The target is a bacterial MPN domain-containing protein.

Target sequence: MTELEIPVSVFDRMVAQARAAAPIESCGILAGQENRIERLYEMTNIDKSPTHFTMDPAEQFAVVKKMRAAGLKMLAIYHSHPLTPARLSAEDKRLALTPDVAYLVLSLKDAENPCAKVFVVDRDRTSEVPLTIVKG

Starting minibinder sequence: RRRLTRGERETAAKELAREIQREARRLAASGSEAARYLRDVPDLRDSDGRTLFQPIIRLMMAGISDKRADSLIDQYNAIYLQ

Structure prediction before any mutation:
């Protein structure tokens, strides 16, 4: 994966989820085809923590079944940083990770200017890739 | 519905781990690159659930059938979830 596109409607919904959960980290699965996100599946952070997240296993099974039924692929896993910049932590890198899934970090450190960055982790190498917000 | 004892859960988890690897072998043999990683993981048997749900997710994304996915999910839930 060399880039990711997100519809503005999906981006705004992701930001809304993150703002509503703050100061707790929010999380979800971004599904679509190729490099284009089509849908956000909002997930429960069962850690209820401002600094880490764990997606509920039962929700993950249910969401993956929904994605398969809709013909969508898991393109990215997102989580929010209510108080810190948009970067992957050492823990995030260690706990990642298939090379087939990107990681989107949404920072609300500047609440008026949400900042999202996308990372691809391949073993011990991390690369940031472009995220483009598109019409839709 | 009867809940499993601790010994029954441990036995079921080992059987689930073996079934996950069998499914990974089937998908890898049919050309799935996503399943090849799981085929080669040396030991899933000692997981307490946090490592067994990810392998199941990966098999689902690799294209395991709905029937086989539901079977793995049901086994996982019987071991680790109410």
């Amino acid at each position: 994966m060399t880039e990711l596109e997100i519809p503005v409607s999906v981006f705004d919904r992701m930001v809304a989820q993150a703002r509503a959960a703050a100061p707790i980290e929010s999380c979800g699965i971004l599904a679509g085809q190729e490099n284009r996100i089509e849908r956000l599946y909002e997930m429960t952070n069962i850690d209820k923590s401002p600094t880490h997240f764990t997606m509920d296993p039962a929700e993950q099974f249910a969401v993956v079944k929904k994605m398969r039924a809709a013909g969508l692929k898991m393109l990215a896993i997102y989580h929010s940083h209510p108080l810190t910049p948009a970067r992957l932590s050492a823990e995030d890198k260690r706990l990642a990770l298939t090379p087939d899934v990107a990681y989107l970090v949404l920072s609300l450190k500047d609440a008026e200017n949400p900042c999202a960055k996308v990372f691809v982790v391949d073993r011990d190498r991390t690369s940031e890739v472009p995220l483009t917000i598109v019409k839709g | 519905r009867r809940r499993l004892t601790r010994g029954e859960r441990e036995t079921a988890a080992k059987e689930l781990a073996r079934e996950i690897q069998r499914e990974a072998r089937r998908l890898a043999a049919s050309g799935s690159e996503a399943a090849r990683y799981l085929r080669d993981v040396p030991d899933l048997r000692d997981s307490d659930g946090r490592t067994l749900f990810q392998p199941i997710i990966r098999l689902m994304m690799a294209g395991i059938s709905d029937k086989r996915a539901d079977s793995l999910i049901d086994q996982y839930n019987a071991i680790y979830l109410q």

All structures and outcomes here are computed predictions, not measurements.

The first candidate carries the binder substitutions R58A and D70E, and its predicted interaction with the target suffers greatly. The small A58 rests against target P99, while E70 gives up the aspartate's salt bridge to target K65 and lies against target F61. The binder shifts, and its F53, I56 and I57 all leave that aromatic ring, which probably costs hydrophobic burial. The starting design remains the baseline, the best design so far and the parent of the next candidate.

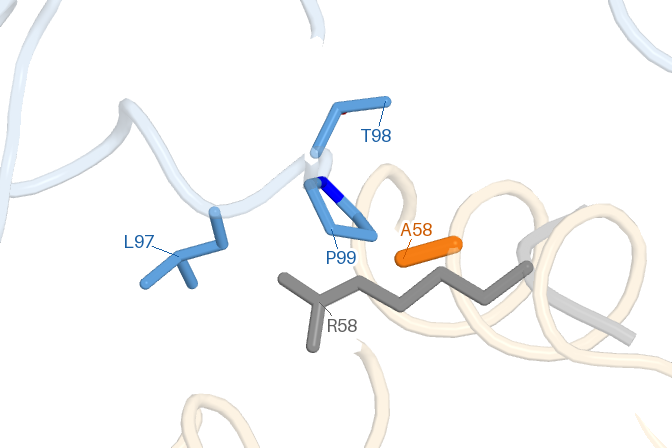
R58A is shown with the old side chain in gray, the new one in orange, and target L97, T98 and P99 in blue. These views use one predicted model apiece and draw its polar contacts as dashes; a bond that most other predictions lack is treated as absent in the text.

The F53N, M61L variant shows better predicted binding. Binder N53 keeps the phenylalanine's contacts with target P57 and F61, and its amide makes a hydrogen bond to target Q60 that a phenyl ring cannot offer. L61 sits against target M74 as the methionine did, and binder R36 gains a salt bridge to target D100. The new polar pairings may explain the gain, though neither substitution is tested alone. Both enter the baseline.

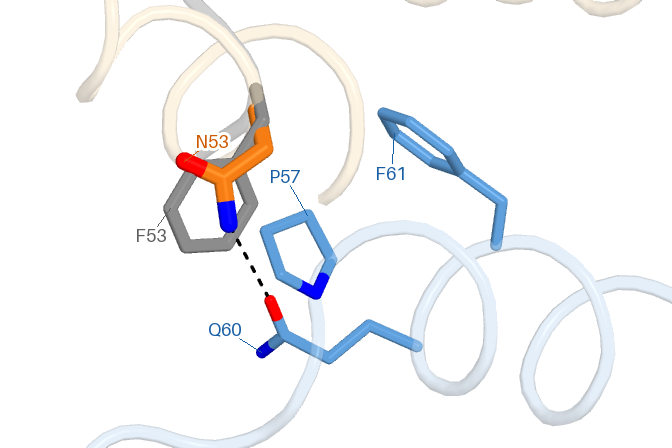
F53N is shown with target P57, Q60 and F61.

Taken together, M60Q and D66E are predicted to disfavor binding strongly. Binder M60 lies across target V64 and K65, with a backbone hydrogen bond to target R68; the more polar Q60 keeps only V64. Binder D66 forms a salt bridge with R68, but E66 finds no lasting partner despite its identical charge. Losing both links to R68 is a likely cause, and the baseline stands.

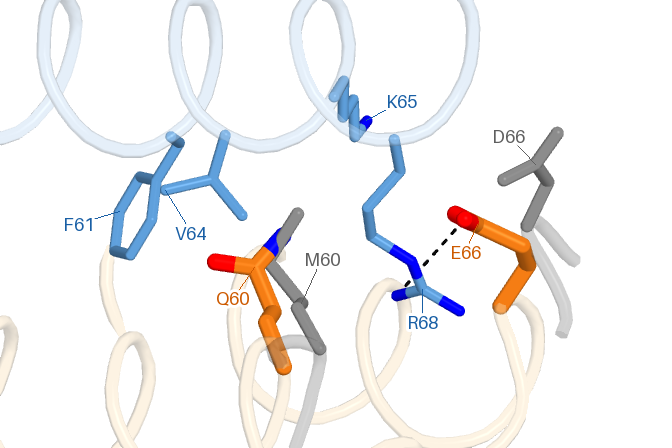
M60Q and D66E are shown with target F61, V64, K65 and R68.

The T51V, A69L variant is expected to bind far less tightly than the baseline. Neither original residue has a stable contact with the target, and the variant cannot be placed on it reliably, so contacts do not explain the result. Neither substitution is kept.

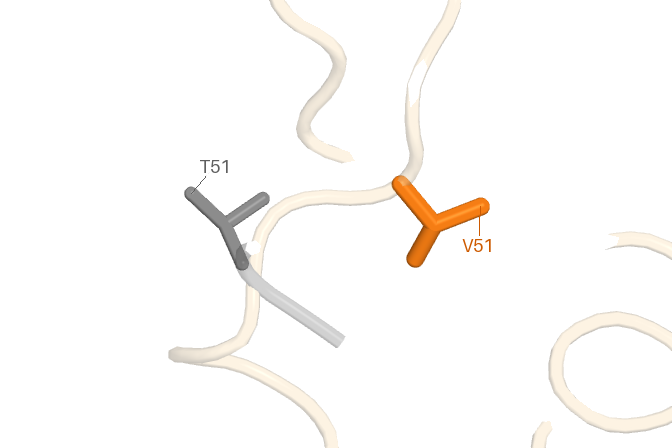
T51V is laid onto the earlier design's pose, with no target residue close enough to draw.

With M60V and L81M, the modelled interaction suffers greatly. V60 keeps target V64 and the backbone bond to target R68, but the shorter side chain no longer reaches target K65. M81, like the leucine, only grazes the target, and binder R36 loses target D100. Valine's β-branch also suits a helix less well than methionine, which may add to the cost. The pair is dropped.

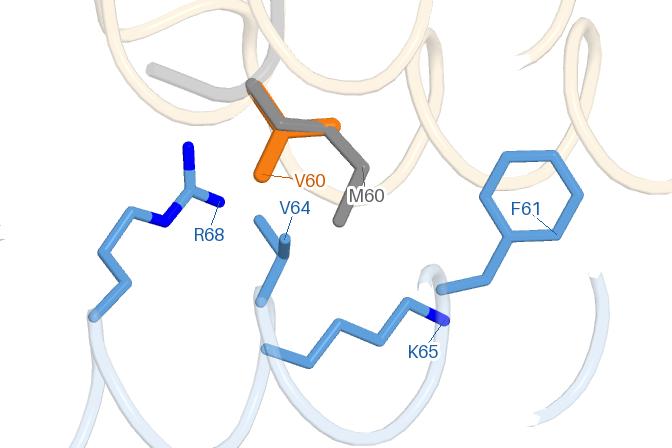
M60V is shown with target F61, V64, K65 and R68.

The R36H, S65Y candidate shows much poorer predicted binding. Histidine, shorter than arginine and mostly neutral, loses the salt bridge to target D100. Where S65 skimmed target R68, the bulky Y65 leans on target K73. The binder moves and forms new polar contacts, but its N53 leaves target P57 and F61, and its I57 leaves target Q60. That disturbance plausibly outweighs the gains, and the baseline holds.

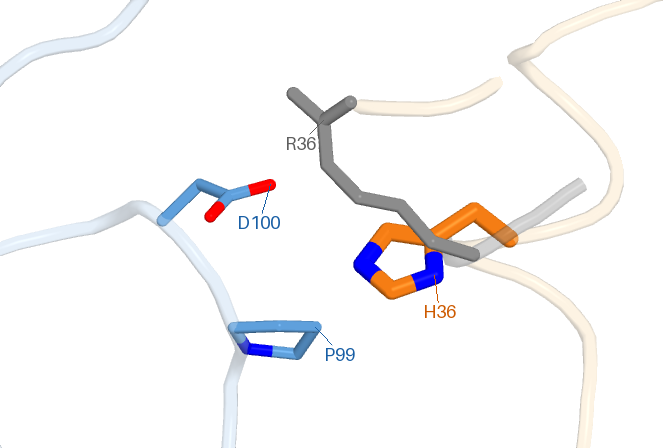
R36H is shown with target P99 and D100.

As a pair, R36K and R58F appear binding-neutral in the prediction. K36 retains the positive charge but not the hold on target D100. F58 trades the arginine's hydrogen bond to the backbone of target L97 for packing along target L97, T98 and P99, and binder D40 gains a salt bridge to target R123. Gains and losses may roughly cancel, and the baseline is unchanged.

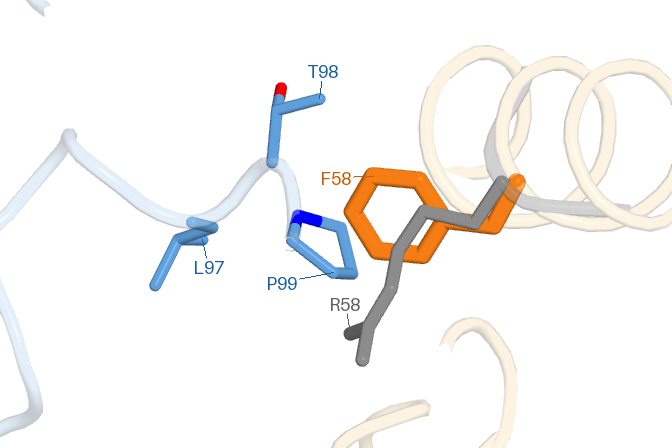
R58F is shown with target L97, T98 and P99.

The I57N, Y76I variant is predicted to bind far less tightly than the baseline. Binder I57 fits against Q60, F61 and V64 on a target helix; N57 adds a hydrogen bond to Q60 but loses V64. I76 keeps target F61 but lacks the tyrosine's reach to target P57. The added bond apparently cannot repay the lost nonpolar contact, and both substitutions are discarded.

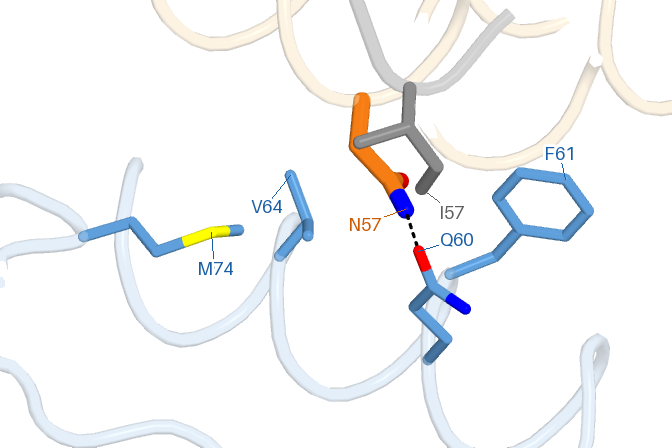
I57N is shown with target Q60, F61, V64 and M74.

With I57F and M60W, the computed interaction suffers greatly. F57 reaches target M74 but leaves target F61, which W60 adds to the methionine's contacts. Binder I64 loses its backbone hydrogen bond to target R68, and binder R36 no longer nestles against target D100. Two large rings about a helical turn apart may crowd the interface. The baseline stays.

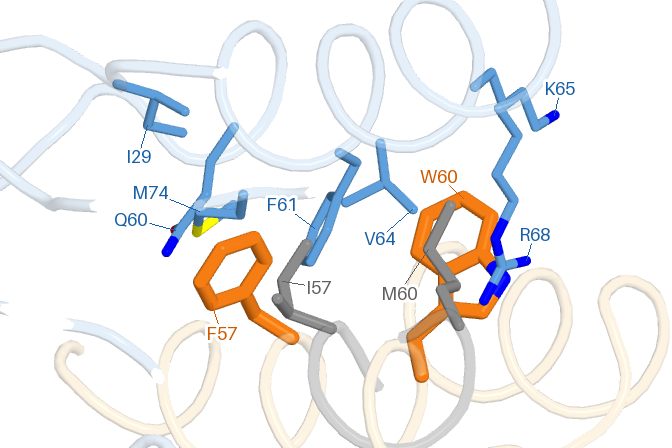
I57F and M60W are shown with target I29, Q60, F61, V64, K65, R68 and M74.

The P55A, A69I variant shows better predicted binding. Binder position 55 has no persistent target contact before or after, and I69 only brushes target R68, while binder R50 gains contact with target L95. These small changes explain little. Position 55 lies in the binder's third helix, which supplies much of the interface, so replacing proline with helix-favoring alanine may steady it, although the pair cannot be separated. Both substitutions join the baseline.

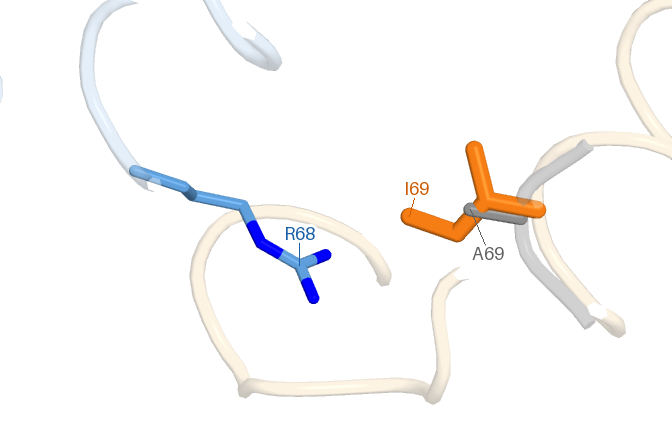
A69I is shown with target R68.

Together, Y37I and S65Q are predicted to disfavor binding strongly. Binder Y37 lightly touches target M74, P99, D100 and V101, and binder S65 just reaches target R68. No trustworthy arrangement emerges for the variant complex, so the cause remains open. Neither change is carried forward.

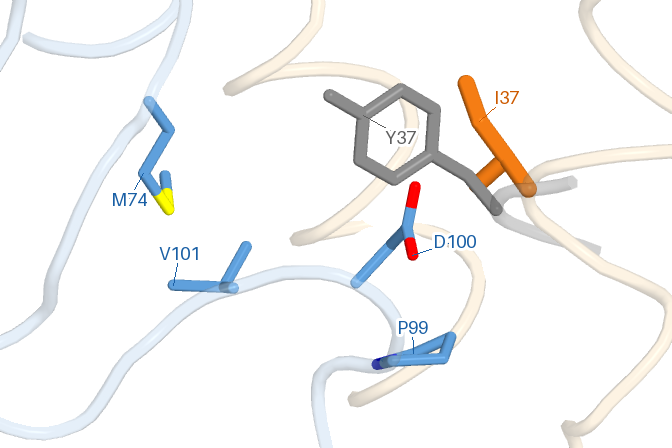
Y37I is laid onto the earlier design's pose, with target M74, P99, D100 and V101.

The R39K, I57Y candidate is expected to bind far less tightly than the baseline. K39 loses the arginine's faint contacts with target loops. Y57 keeps target V64 but exchanges target Q60 and F61 for M74 and T98. Binder L61 in turn leaves M74 for target P99, and binder M60 loses its backbone bond to target R68. As with phenylalanine, a ring at 57 seems to fit poorly where isoleucine sat. The baseline is retained.

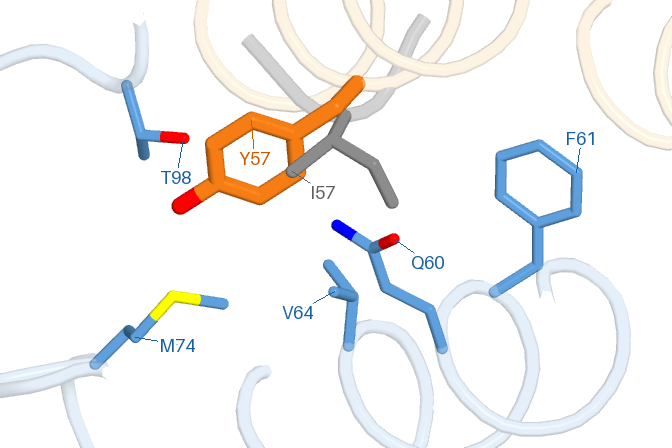
I57Y is shown with target Q60, F61, V64, M74 and T98.

With R50A and I64L, the predicted interaction benefits. A50 gives up the arginine's hydrogen bond to target T54 and its contact with target L95. L64 preserves the hydrogen bond to target R68, which uses the binder's backbone. The contacts do not account for the gain, but they suggest that R50 is dispensable. Both substitutions pass into the baseline.

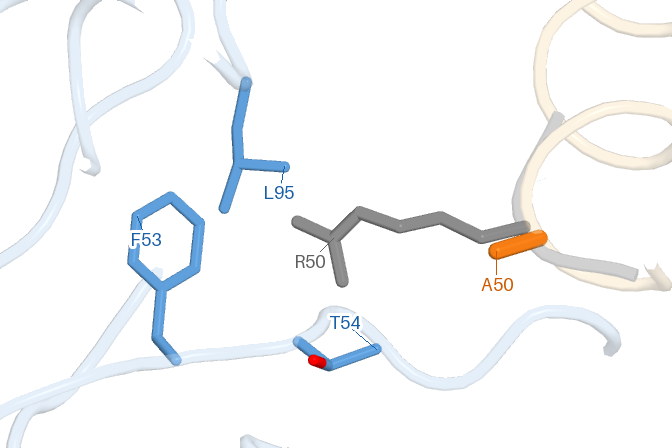
R50A is shown with the target's F53, T54 and L95.

The R39F, S65T variant shows poorer predicted binding. In this baseline, binder R39 forms a salt bridge with target D122, although it also lies near the like-charged target R123. F39 holds on to neither, and binder R36 loses its bridge to target D100. T65 grazes target R68 as serine did, so the lost charge pairs are the likelier cause. The pair is set aside.

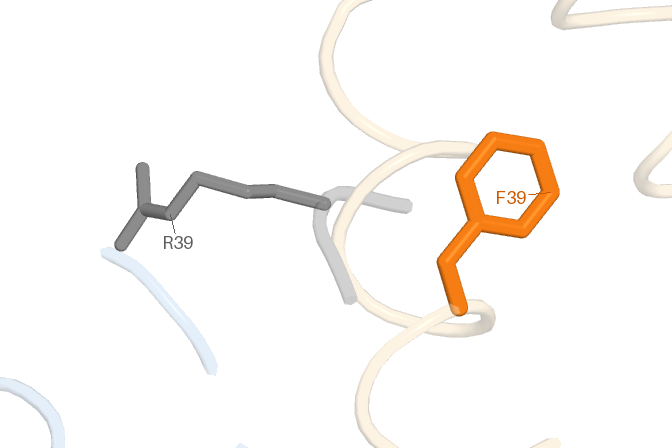
R39F is shown with the old binder laid onto the new pose and no target residue close enough to draw.

In combination, R58Y and Y76T are predicted to disfavor binding strongly. Y58 replaces the hydrogen bond to target L97 with packing against target L97, T98 and V101. The small T76 loses target P57 and F61, the binder shifts, and its R36 parts from target D100. Since a ring at 58 was tolerated alongside R36K, suspicion falls more on the loss of Y76. The baseline does not change.

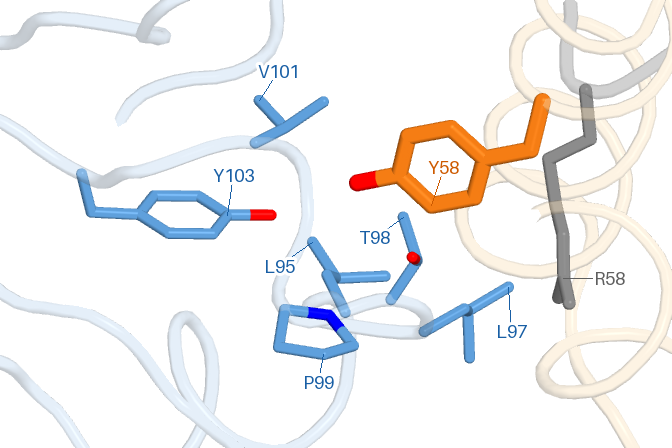
R58Y is shown with target L95, L97, T98, P99, V101 and Y103.

The R39L, L61R variant is modelled as binding far less tightly than the baseline. L39 cannot form the salt bridge to target D122. R61 still contacts target M74 and now pairs with target D100, but binder R36 loses that same partner. The new bridge thus seems only to replace an old one, while bringing a charge beside a nonpolar methionine. Neither substitution is kept.

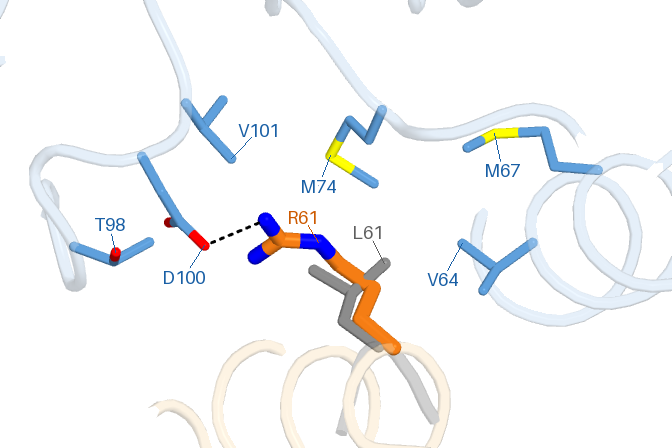
L61R is shown with target V64, M67, M74, T98, D100 and V101.

The best design overall carries R50A, F53N, P55A, M61L, I64L and A69I, and its predicted binding is far better than that of the starting design.

Final sequence: RRRLTRGERETAAKELAREIQREARRLAASGSEAARYLRDVPDLRDSDGATLNQAIIRLMLAGLSDKRIDSLIDQYNAIYLQ

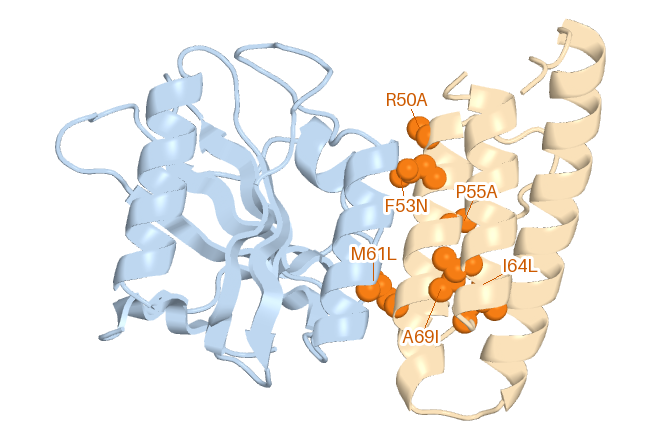
The whole final complex is shown with the target in pale blue, the binder in pale orange, and side chains that differ from the start as orange spheres.

The predictions favor a binder that covers the target helix around P57, F61 and V64 with well-fitted, largely nonpolar side chains: binder I56, I57, M60, I73 and Y76, with L61 against target M74. They favor isoleucine at 57, flexible methionine at 60 and tyrosine's reach at 76. A small amide at 53 can pair with target Q60, and alanine at 55 suits the helix.

Around this center, they favor complementary polar groups. Binder D66 and D70 pair with target R68 and K65, and the binder backbone at 60 and 64 also holds R68. On the target's loops, binder R36, R39 and D40 meet D100, D122 and R123, respectively, while binder Q54 and R58 hydrogen-bond to T98 and the L97 backbone.

Because every candidate changes two residues, the warnings about single positions are inferences. The predictions argue against polar or aromatic replacements at binder position 57, glutamine, valine or tryptophan at 60, arginine at 61, smaller side chains at 76, and nonpolar ones at 39. They also caution against lengthening the aspartates at 66 and 70, where the glutamate variants keep the charge but lose the salt bridge.